# Mutating a nanobody against a bacterial decarboxylase

A phenylalanine on a helix provided the only aromatic ring in the site studied here, amid small residues, charged side chains and a short loop. The target was 2-oxo-4-hydroxy-4-carboxy-5-ureidoimidazoline decarboxylase from Micrococcales, and the binder was a nanobody. Every structure and outcome below came from computational prediction, and none was measured in a laboratory.

Target sequence: MDLIEFDRLPAGEARDVVRPCLDVDRWIDTVVAGRPFESVAAAAEFARTAASPLQPQEIDAALAHHPRIGEKAEGDSAEAAHSSREQAGLGALETDVEERLRAGNAAYEERFDRVFLIRAAGRTPAEILSELDRRMANSDDEEIAEVGAQLIEIAVIRLEGILS

Starting nanobody sequence: QVQLQESGGGLVQAGGSLRLSCAASGITISKYLLAWYRQTPGKQRERIAIILTDGTPFYVDSVKGRFTISRDDAKNTMYLQMNSLIPEDTAVYYCNLPRIRDGELEDFWGRGTQVTVSS

Folding the sequences together gives this model.
């Protein structure tokens, strides 16, 4: 839908539109209360800071909507559609790259007890593997902050896609 | 009962400065974003600045670099510092607190304060 249409929605409907971007009530309500926006770029800038940084419980709840990198999200939900589009740039993976991603996901989950989350849109498989290696060295505190930042990056890209 | 009350408006020469205040009662502002709007005769209200709960501000292009929004949550008050004023800034200025409860928007508005910039 275009920006003007979004800006005119009743608050309850506007919440439903942006929830697939990031299912965090604090973020949703701040974005909806921030209407009207001058442009999609202004909305994106606003949304980037709307609930930054995310709190740990907000991050945990939001992760439930994200499949592992290299895996297909199940169902026909808005969240599944966003995930499929975001990973489309990866294309068909070579067997070596696919195996390295699977192994990296497993190692990450063992170390941090959560799914590896990264903004896949605009990244190559090599860049994703490089980030996975880098983040394996993070402390617990560093890594939860990184997850929160990635969730916000994903939310902003999704919002831009909805409003374009 | 929620009330917002603006003050600090008046007549000022072009190039001058004013500081607007918005005092809130009946609500604790620390949990909410706040905004300044302005309205010229015959036009709809225009939001010119927002401040988030953490103090992050946003401005429309026409006031960037000249206006500064701030909040003092301990005093339950929001401010707008207006510098380098031009005649086009002449308007009634309103403070706003948008609250969403149970998926419904509840806007609180002040009564407005007149700012007049003479050339």
């Amino acid at each position: 839908m275009d920006l003007i249409e979004f800006d005119r929605l009743p608050a309850g409907e506007a919440r439903d539109v942006v929830r697939p971007c990031l299912d965090v009530d604090r973020w949703i309500d701040t974005v909806v209360a921030g209407r009207p926006f001058e442009s999609v770029a202004a909305a994106a800038e606003f949304a980037r800071t709307a609930a930054s940084p995310l709190q740990p419980q907000e991050i945990d709840a939001a992760l439930a909507h994200h499949p592992r990198i290299g895996e297909k999200a199940e169902g026909d939900s808005a969240e599944a559609a966003h995930s499929s589009r975001e990973q489309a740039g990866l294309g068909a993976l070579e067997t070596d790259v696919e195996e390295r991603l699977r192994a990296g996901n497993a190692a990450y989950e063992e170390r941090f007890d959560r799914v590896f989350l990264i903004r896949a849109a605009g990244r190559t498989p090599a860049e994703i593997l490089s980030e996975l290696d880098r983040r394996m060295a993070n402390s617990d505190d560093e890594e939860i902050a990184e997850v929160g930042a990635q969730l916000i990056e994903i939310a902003v890209i999704r919002l831009e896609g909805i409003l374009s | 009962q929620v009330q917002l009350q603006e003050s600090g408006g008046g007549l000022v020469q072009a190039g001058g400065s004013l500081r607007l205040s918005c005092a809130a009662s009946g609500i604790t502002i620390s949990k909410y974003l706040l905004a300044w709007y302005r309205q010229t005769p015959g036009k709809q209200r225009e939001r010119i600045a927002i401040i988030l709960t953490d103090g992050t501000p946003f401005y429309v292009d026409s006031v960037k670099g000249r206006f500064t929004i701030s909040r003092d949550d301990a005093k339950n008050t929001m401010y707008l510092q207006m510098n380098s004023l031009i005649p086009e800034d002449t308007a009634v200025y309103y403070c706003n607190l948008p609250r969403i409860r149970d998926g419904e928007l509840e806007d609180f508005w002040g009564r407005g304060t007149q700012v007049t910039v003479s050339s």

Residues are numbered sequentially along each chain, without an antibody numbering scheme.

In the starting model, the nanobody's CDR2 residues Ile50, Leu52 and Phe58 surrounded the target's Phe46. On a neighboring target helix, Ala33 met the binder's Leu33 (CDR1) and Pro98 and Ile100 (CDR3). Framework Arg47 hydrogen-bonded to the backbone of the target's Gly34, Arg35 and Pro36.

All mutations were made in the nanobody. Each design was built on and compared with the template, the best sequence up to that point.

## 1. Positions 56 and 58

Mutating threonine 56 to asparagine and phenylalanine 58 to asparagine gave a large predicted loss. In CDR2, Thr56 had grazed the target's Thr49, while Phe58 had rested against its Glu45 and Phe46. The mutant could not be placed reliably on the target. Replacing an aromatic ring with a small polar amide plausibly removed hydrophobic contact, although the two mutations were not separated.

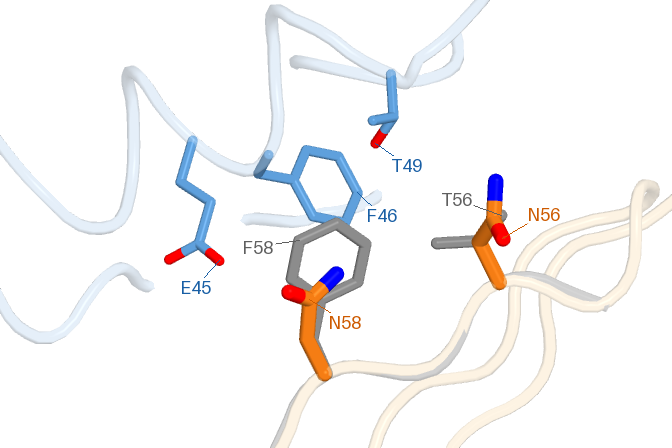
Threonine 56 to asparagine and phenylalanine 58 to asparagine are laid onto the earlier pose, with old side chains gray, new ones orange and the target's Glu45, Phe46 and Thr49 blue. These views use one predicted model apiece and draw its polar contacts as dashes; the text goes by what most predictions agree on, which may be fewer bonds.

## 2. Positions 56 and 58

With threonine 56 to alanine and phenylalanine 58 to tyrosine, computed binding went down sharply. Again no dependable pose emerged. Tyrosine retained the ring, so aromatic character at 58 was not enough in this pairing. Its hydroxyl may have fitted poorly near the target's Glu45 and Phe46, but the alanine could also have contributed.

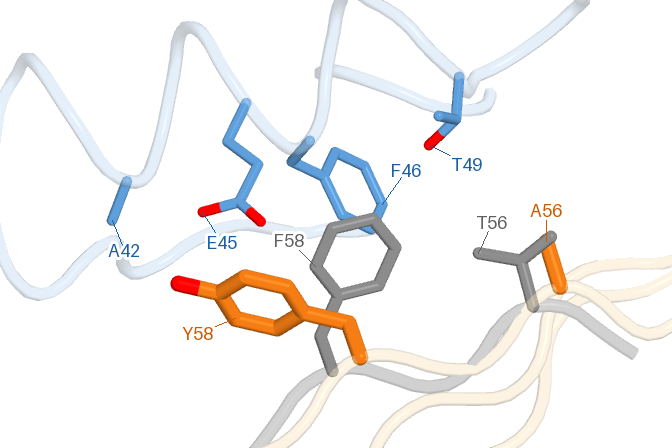
Threonine 56 to alanine and phenylalanine 58 to tyrosine appear with the target's Ala42, Glu45, Phe46 and Thr49.

## 3. Position 52

Changing leucine 52 to proline was predicted to be strongly deleterious. Leucine had lain against the target's Phe46 and Thr49, whereas proline reached neither and only brushed Thr30. Proline is compact and restricts the backbone, and in this sequence it apparently could not be held against the target's aromatic ring. The starting sequence remained the template.

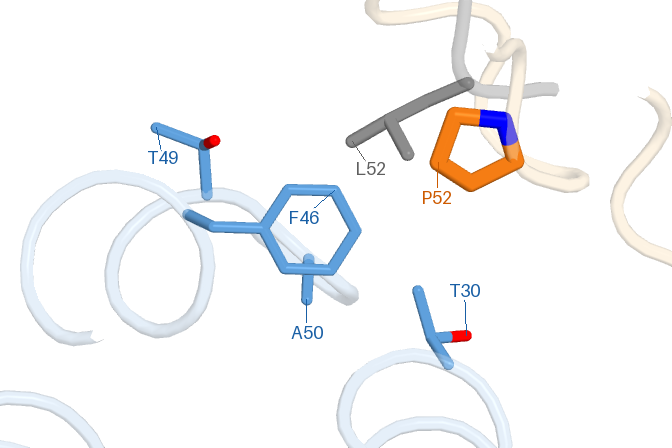
Leucine 52 to proline is shown with the target's Thr30, Phe46, Thr49 and Ala50.

## 4. Positions 52 and 54

Together, leucine 52 to threonine and aspartate 54 to asparagine produced a predicted gain. Threonine kept the contact with the target's Phe46 but gave up Thr49. Nearby in CDR2, Asp54 had scarcely reached the target's Ser52; asparagine settled against it and hydrogen-bonded to the backbone of Thr49 and Ser52.

An amide can donate hydrogen bonds to carbonyl oxygens exposed at the end of a helix, which a charged carboxylate cannot. That offered a plausible explanation, though neither mutation was tested alone. This design became the template.

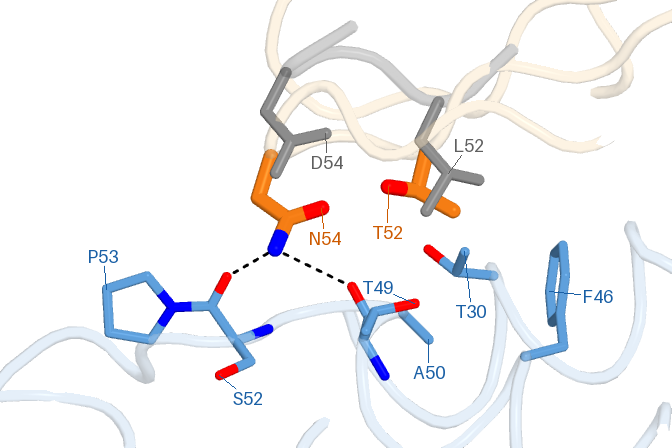
Leucine 52 to threonine and aspartate 54 to asparagine are drawn near the target's Phe46, Thr49, Ala50 and Ser52.

## 5. Position 98

When proline 98 was mutated to glycine, computed binding went up. Proline had touched the target's Ala33, while glycine made no consistent contact. Elsewhere, framework Val60 gained contact with the target's Glu38, the binder's Leu33 lost a contact it had been making with Phe46, and CDR3 Gly103 lost its backbone hydrogen bond to the target's Gly12.

These contacts did not explain the result, although a more flexible CDR3 may have let the nanobody settle differently. Gly98 was carried forward in the template.

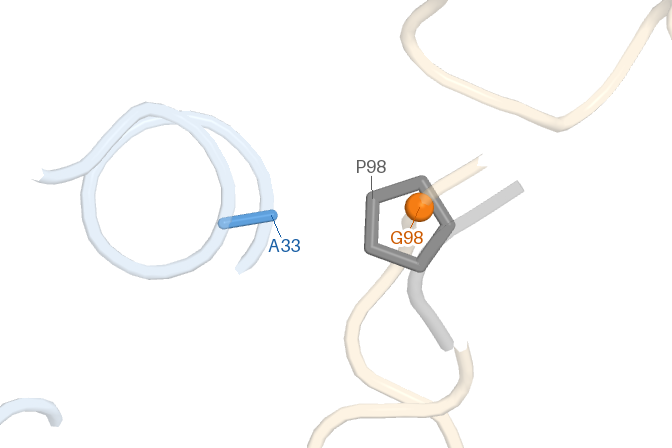
Proline 98 to glycine is shown beside the target's Ala33.

## 6. Positions 33 and 56

The combination of leucine 33 to proline and threonine 56 to arginine was far inferior by the score. In the template, Leu33 had contacted the target's Ala33, and Thr56 had come to rest on Thr49. The mutant's position on the target was uncertain. Proline may have distorted the strand leaving CDR1, but an effect of the long, charged arginine could not be excluded.

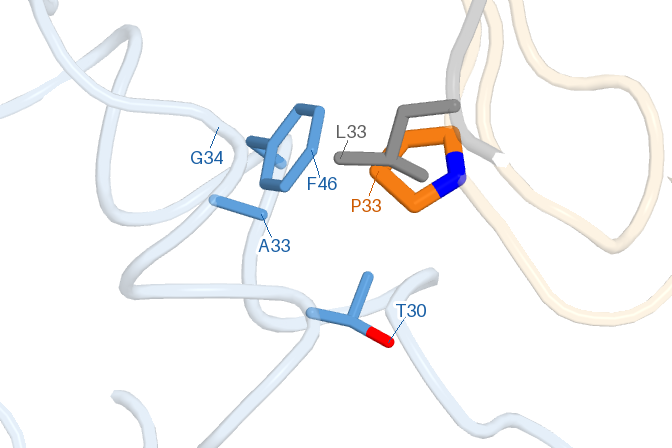
Leucine 33 to proline is drawn with the target's Thr30, Ala33, Gly34 and Phe46.

## 7. Position 56

Mutating threonine 56 to glutamine was predicted to be neutral. The longer polar side chain leaned on the target's Thr49 just as threonine had, suggesting that this contact did not require a particular shape. The template kept threonine.

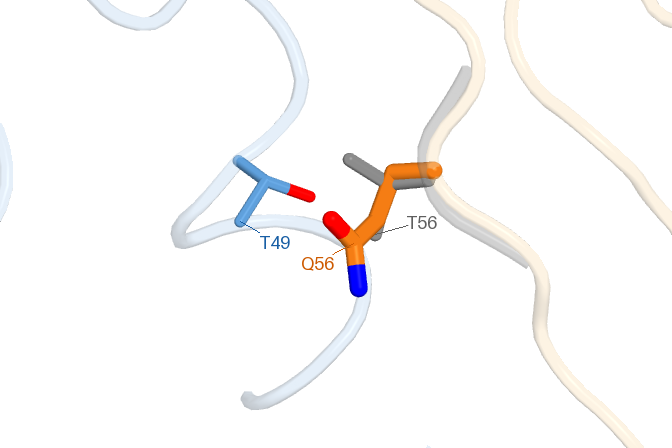
Threonine 56 to glutamine appears next to the target's Thr49.

## 8. Position 100

A large predicted loss followed the mutation of isoleucine 100 to asparagine. Isoleucine had spanned the target's Asp29, Val32 and Ala33, but asparagine retained only Asp29. The two side chains are similar in size, so the likely cause was a polar amide's poor match to the nonpolar valine and alanine. The mutation was discarded.

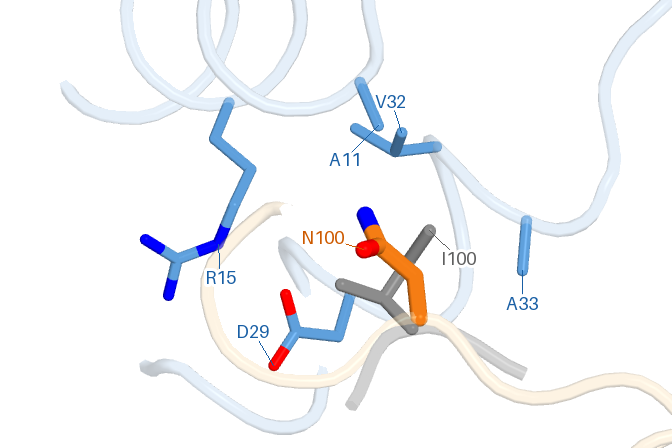
Isoleucine 100 to asparagine is shown among the target's Ala11, Arg15, Asp29, Val32 and Ala33.

## 9. Position 56

Computed binding stayed about level with threonine 56 changed to proline. Proline also maintained contact with the target's Thr49. Tolerance of both glutamine and proline suggested a permissive position, and pointed tentatively to positions 58 and 33 as the sources of the predicted losses in designs 1, 2 and 6. The template was unchanged.

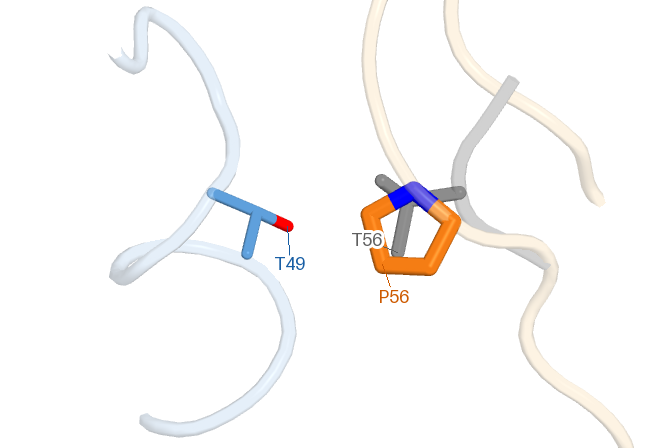
Threonine 56 to proline is drawn beside the target's Thr49.

## 10. Position 59

The mutation of tyrosine 59 to tryptophan brought neither a predicted gain nor a loss. Both rings made only glancing contact with the target's Glu38. This CDR2 position probably lay too far to the side for a larger ring to matter, and tyrosine was retained.

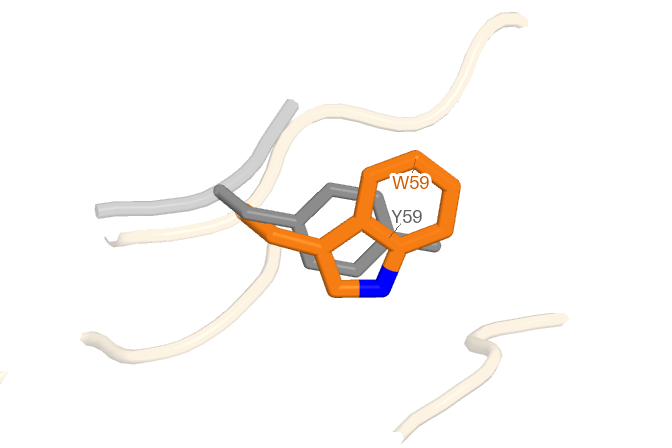
Tyrosine 59 to tryptophan is shown with no target residue close enough to be drawn.

## 11. Position 100

Changing isoleucine 100 to valine left the design comparable to the template by the score. Although one carbon smaller, valine still covered the target's Asp29, Val32 and Ala33, consistent with a need for nonpolar character. The hydrogen bond from the binder's Gly103 to the target's Gly12 returned without a clear predicted benefit, and Ile100 stayed.

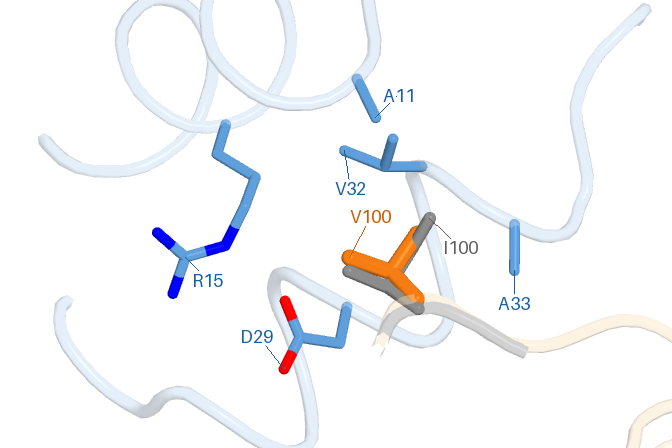
Isoleucine 100 to valine appears with the target's Ala11, Arg15, Asp29, Val32 and Ala33.

## 12. Position 99

Mutating arginine 99 to aspartate sent computed binding steeply down. This CDR3 arginine had only skimmed the target's Ala33, yet the mutant had no well-defined placement. So light a contact could not account for the result. Arginine may have supported the loop's shape or complemented an acidic target surface, and it was kept.

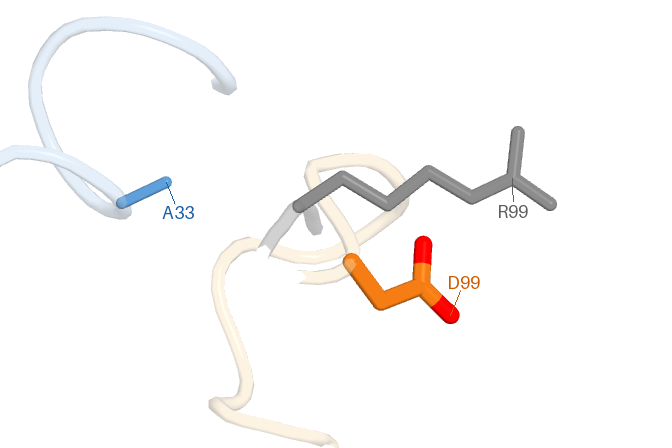
Arginine 99 to aspartate is shown near the target's Ala33.

## 13. Position 100

Isoleucine 100 to leucine was predicted to be a neutral mutation. Leucine preserved the contacts with the target's Asp29, Val32 and Ala33 and extended to Ala11 and Arg15, while the binder's Leu33 regained Phe46. Covering the nonpolar patch evidently mattered more than reaching beyond it. The template again kept isoleucine.

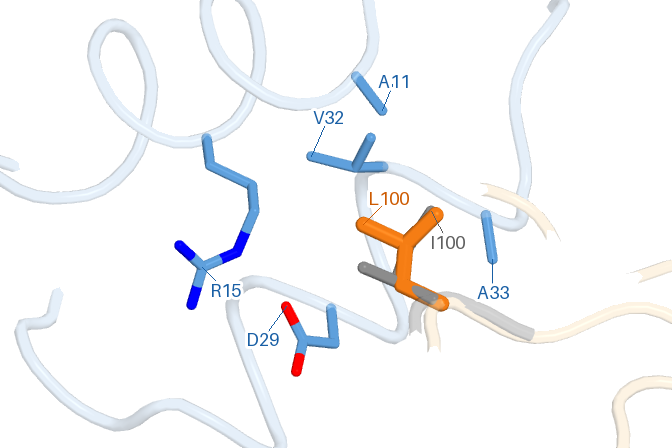
Isoleucine 100 to leucine is drawn among the target's Ala11, Arg15, Asp29, Val32 and Ala33.

## 14. Position 52

Mutating threonine 52 to proline was predicted to be beneficial. Proline kept threonine's contact with the target's Phe46 and added Ala50. The binder's Asn54 and Phe58 also closed onto Ala50, with Asn54 forming a further hydrogen bond to its backbone.

The same proline had caused a large predicted loss in design 3, which differed only in lacking Asn54 and Gly98. One or both of these presumably positioned CDR2 so that the rigid, nonpolar ring could fit. This design became the template.

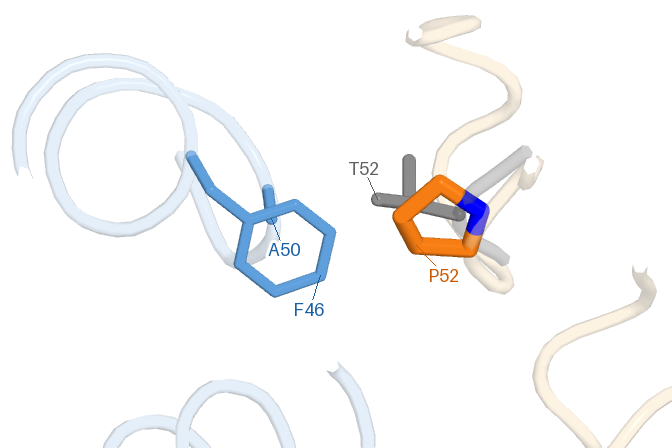
Threonine 52 to proline is shown against the target's Phe46 and Ala50.

## 15. Positions 99 and 100

Combining arginine 99 to leucine with isoleucine 100 to lysine was predicted to be highly deleterious. No trustworthy pose remained to compare with the template, where Arg99 had grazed the target's Ala33 and Ile100 had covered Asp29, Val32 and Ala33. Either losing the arginine or putting a charge on that largely nonpolar patch could have been responsible, given designs 8 and 12.

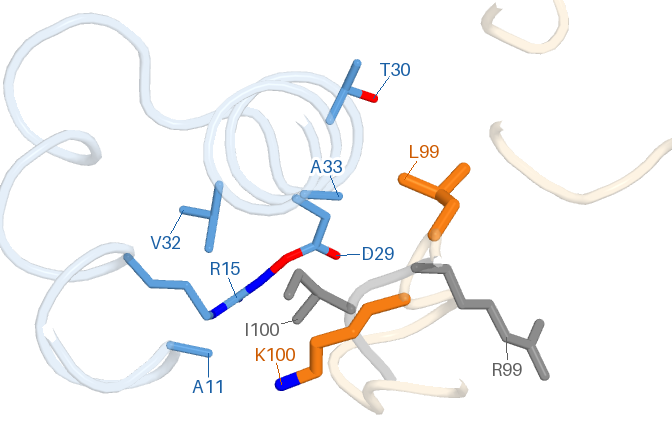
Arginine 99 to leucine and isoleucine 100 to lysine are drawn with the target's Arg15, Asp29, Val32 and Ala33 among the surrounding residues.

## The resulting nanobody

Design 14 was the best overall, far superior to the start by the score and with a confidently predicted interface. Its net mutations were leucine 52 to proline, aspartate 54 to asparagine and proline 98 to glycine.

Final nanobody sequence: QVQLQESGGGLVQAGGSLRLSCAASGITISKYLLAWYRQTPGKQRERIAIIPTNGTPFYVDSVKGRFTISRDDAKNTMYLQMNSLIPEDTAVYYCNLGRIRDGELEDFWGRGTQVTVSS

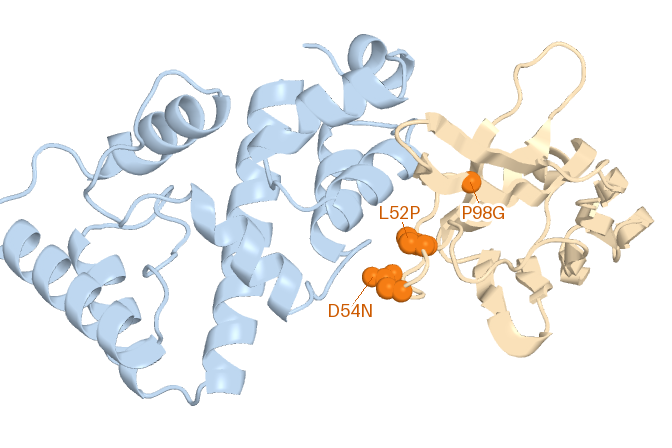
The whole final complex is shown with the target pale blue, the binder pale orange and the side chains that differ from the start as orange spheres.

## What the predictions favored

Around the target's Phe46 and Ala50, the predictions favored a nonpolar cluster of binder residues: Ile50, Pro52 and Phe58. Beside it, the neutral amide of Asn54 bonded to the target backbone at Thr49, Ala50 and Ser52. Proline at 52 was favored only with Asn54 and Gly98 present.

Over the target's Val32 and Ala33, binder position 100 called for an aliphatic side chain, with isoleucine, valine and leucine about equivalent. Glycine was preferred to proline at 98, and arginine was best retained at 99. The binder's Leu33 contact with Ala33 and its Arg47 bonds to the target's loop backbone were present at both start and finish, though their contributions were never isolated. Positions 56 and 59 tolerated the single mutations tried.

The predictions argued against a polar residue at binder position 100 and aspartate at 99. With less certainty, because these were tested only in pairs, they also argued against replacing Phe58 or placing proline at 33.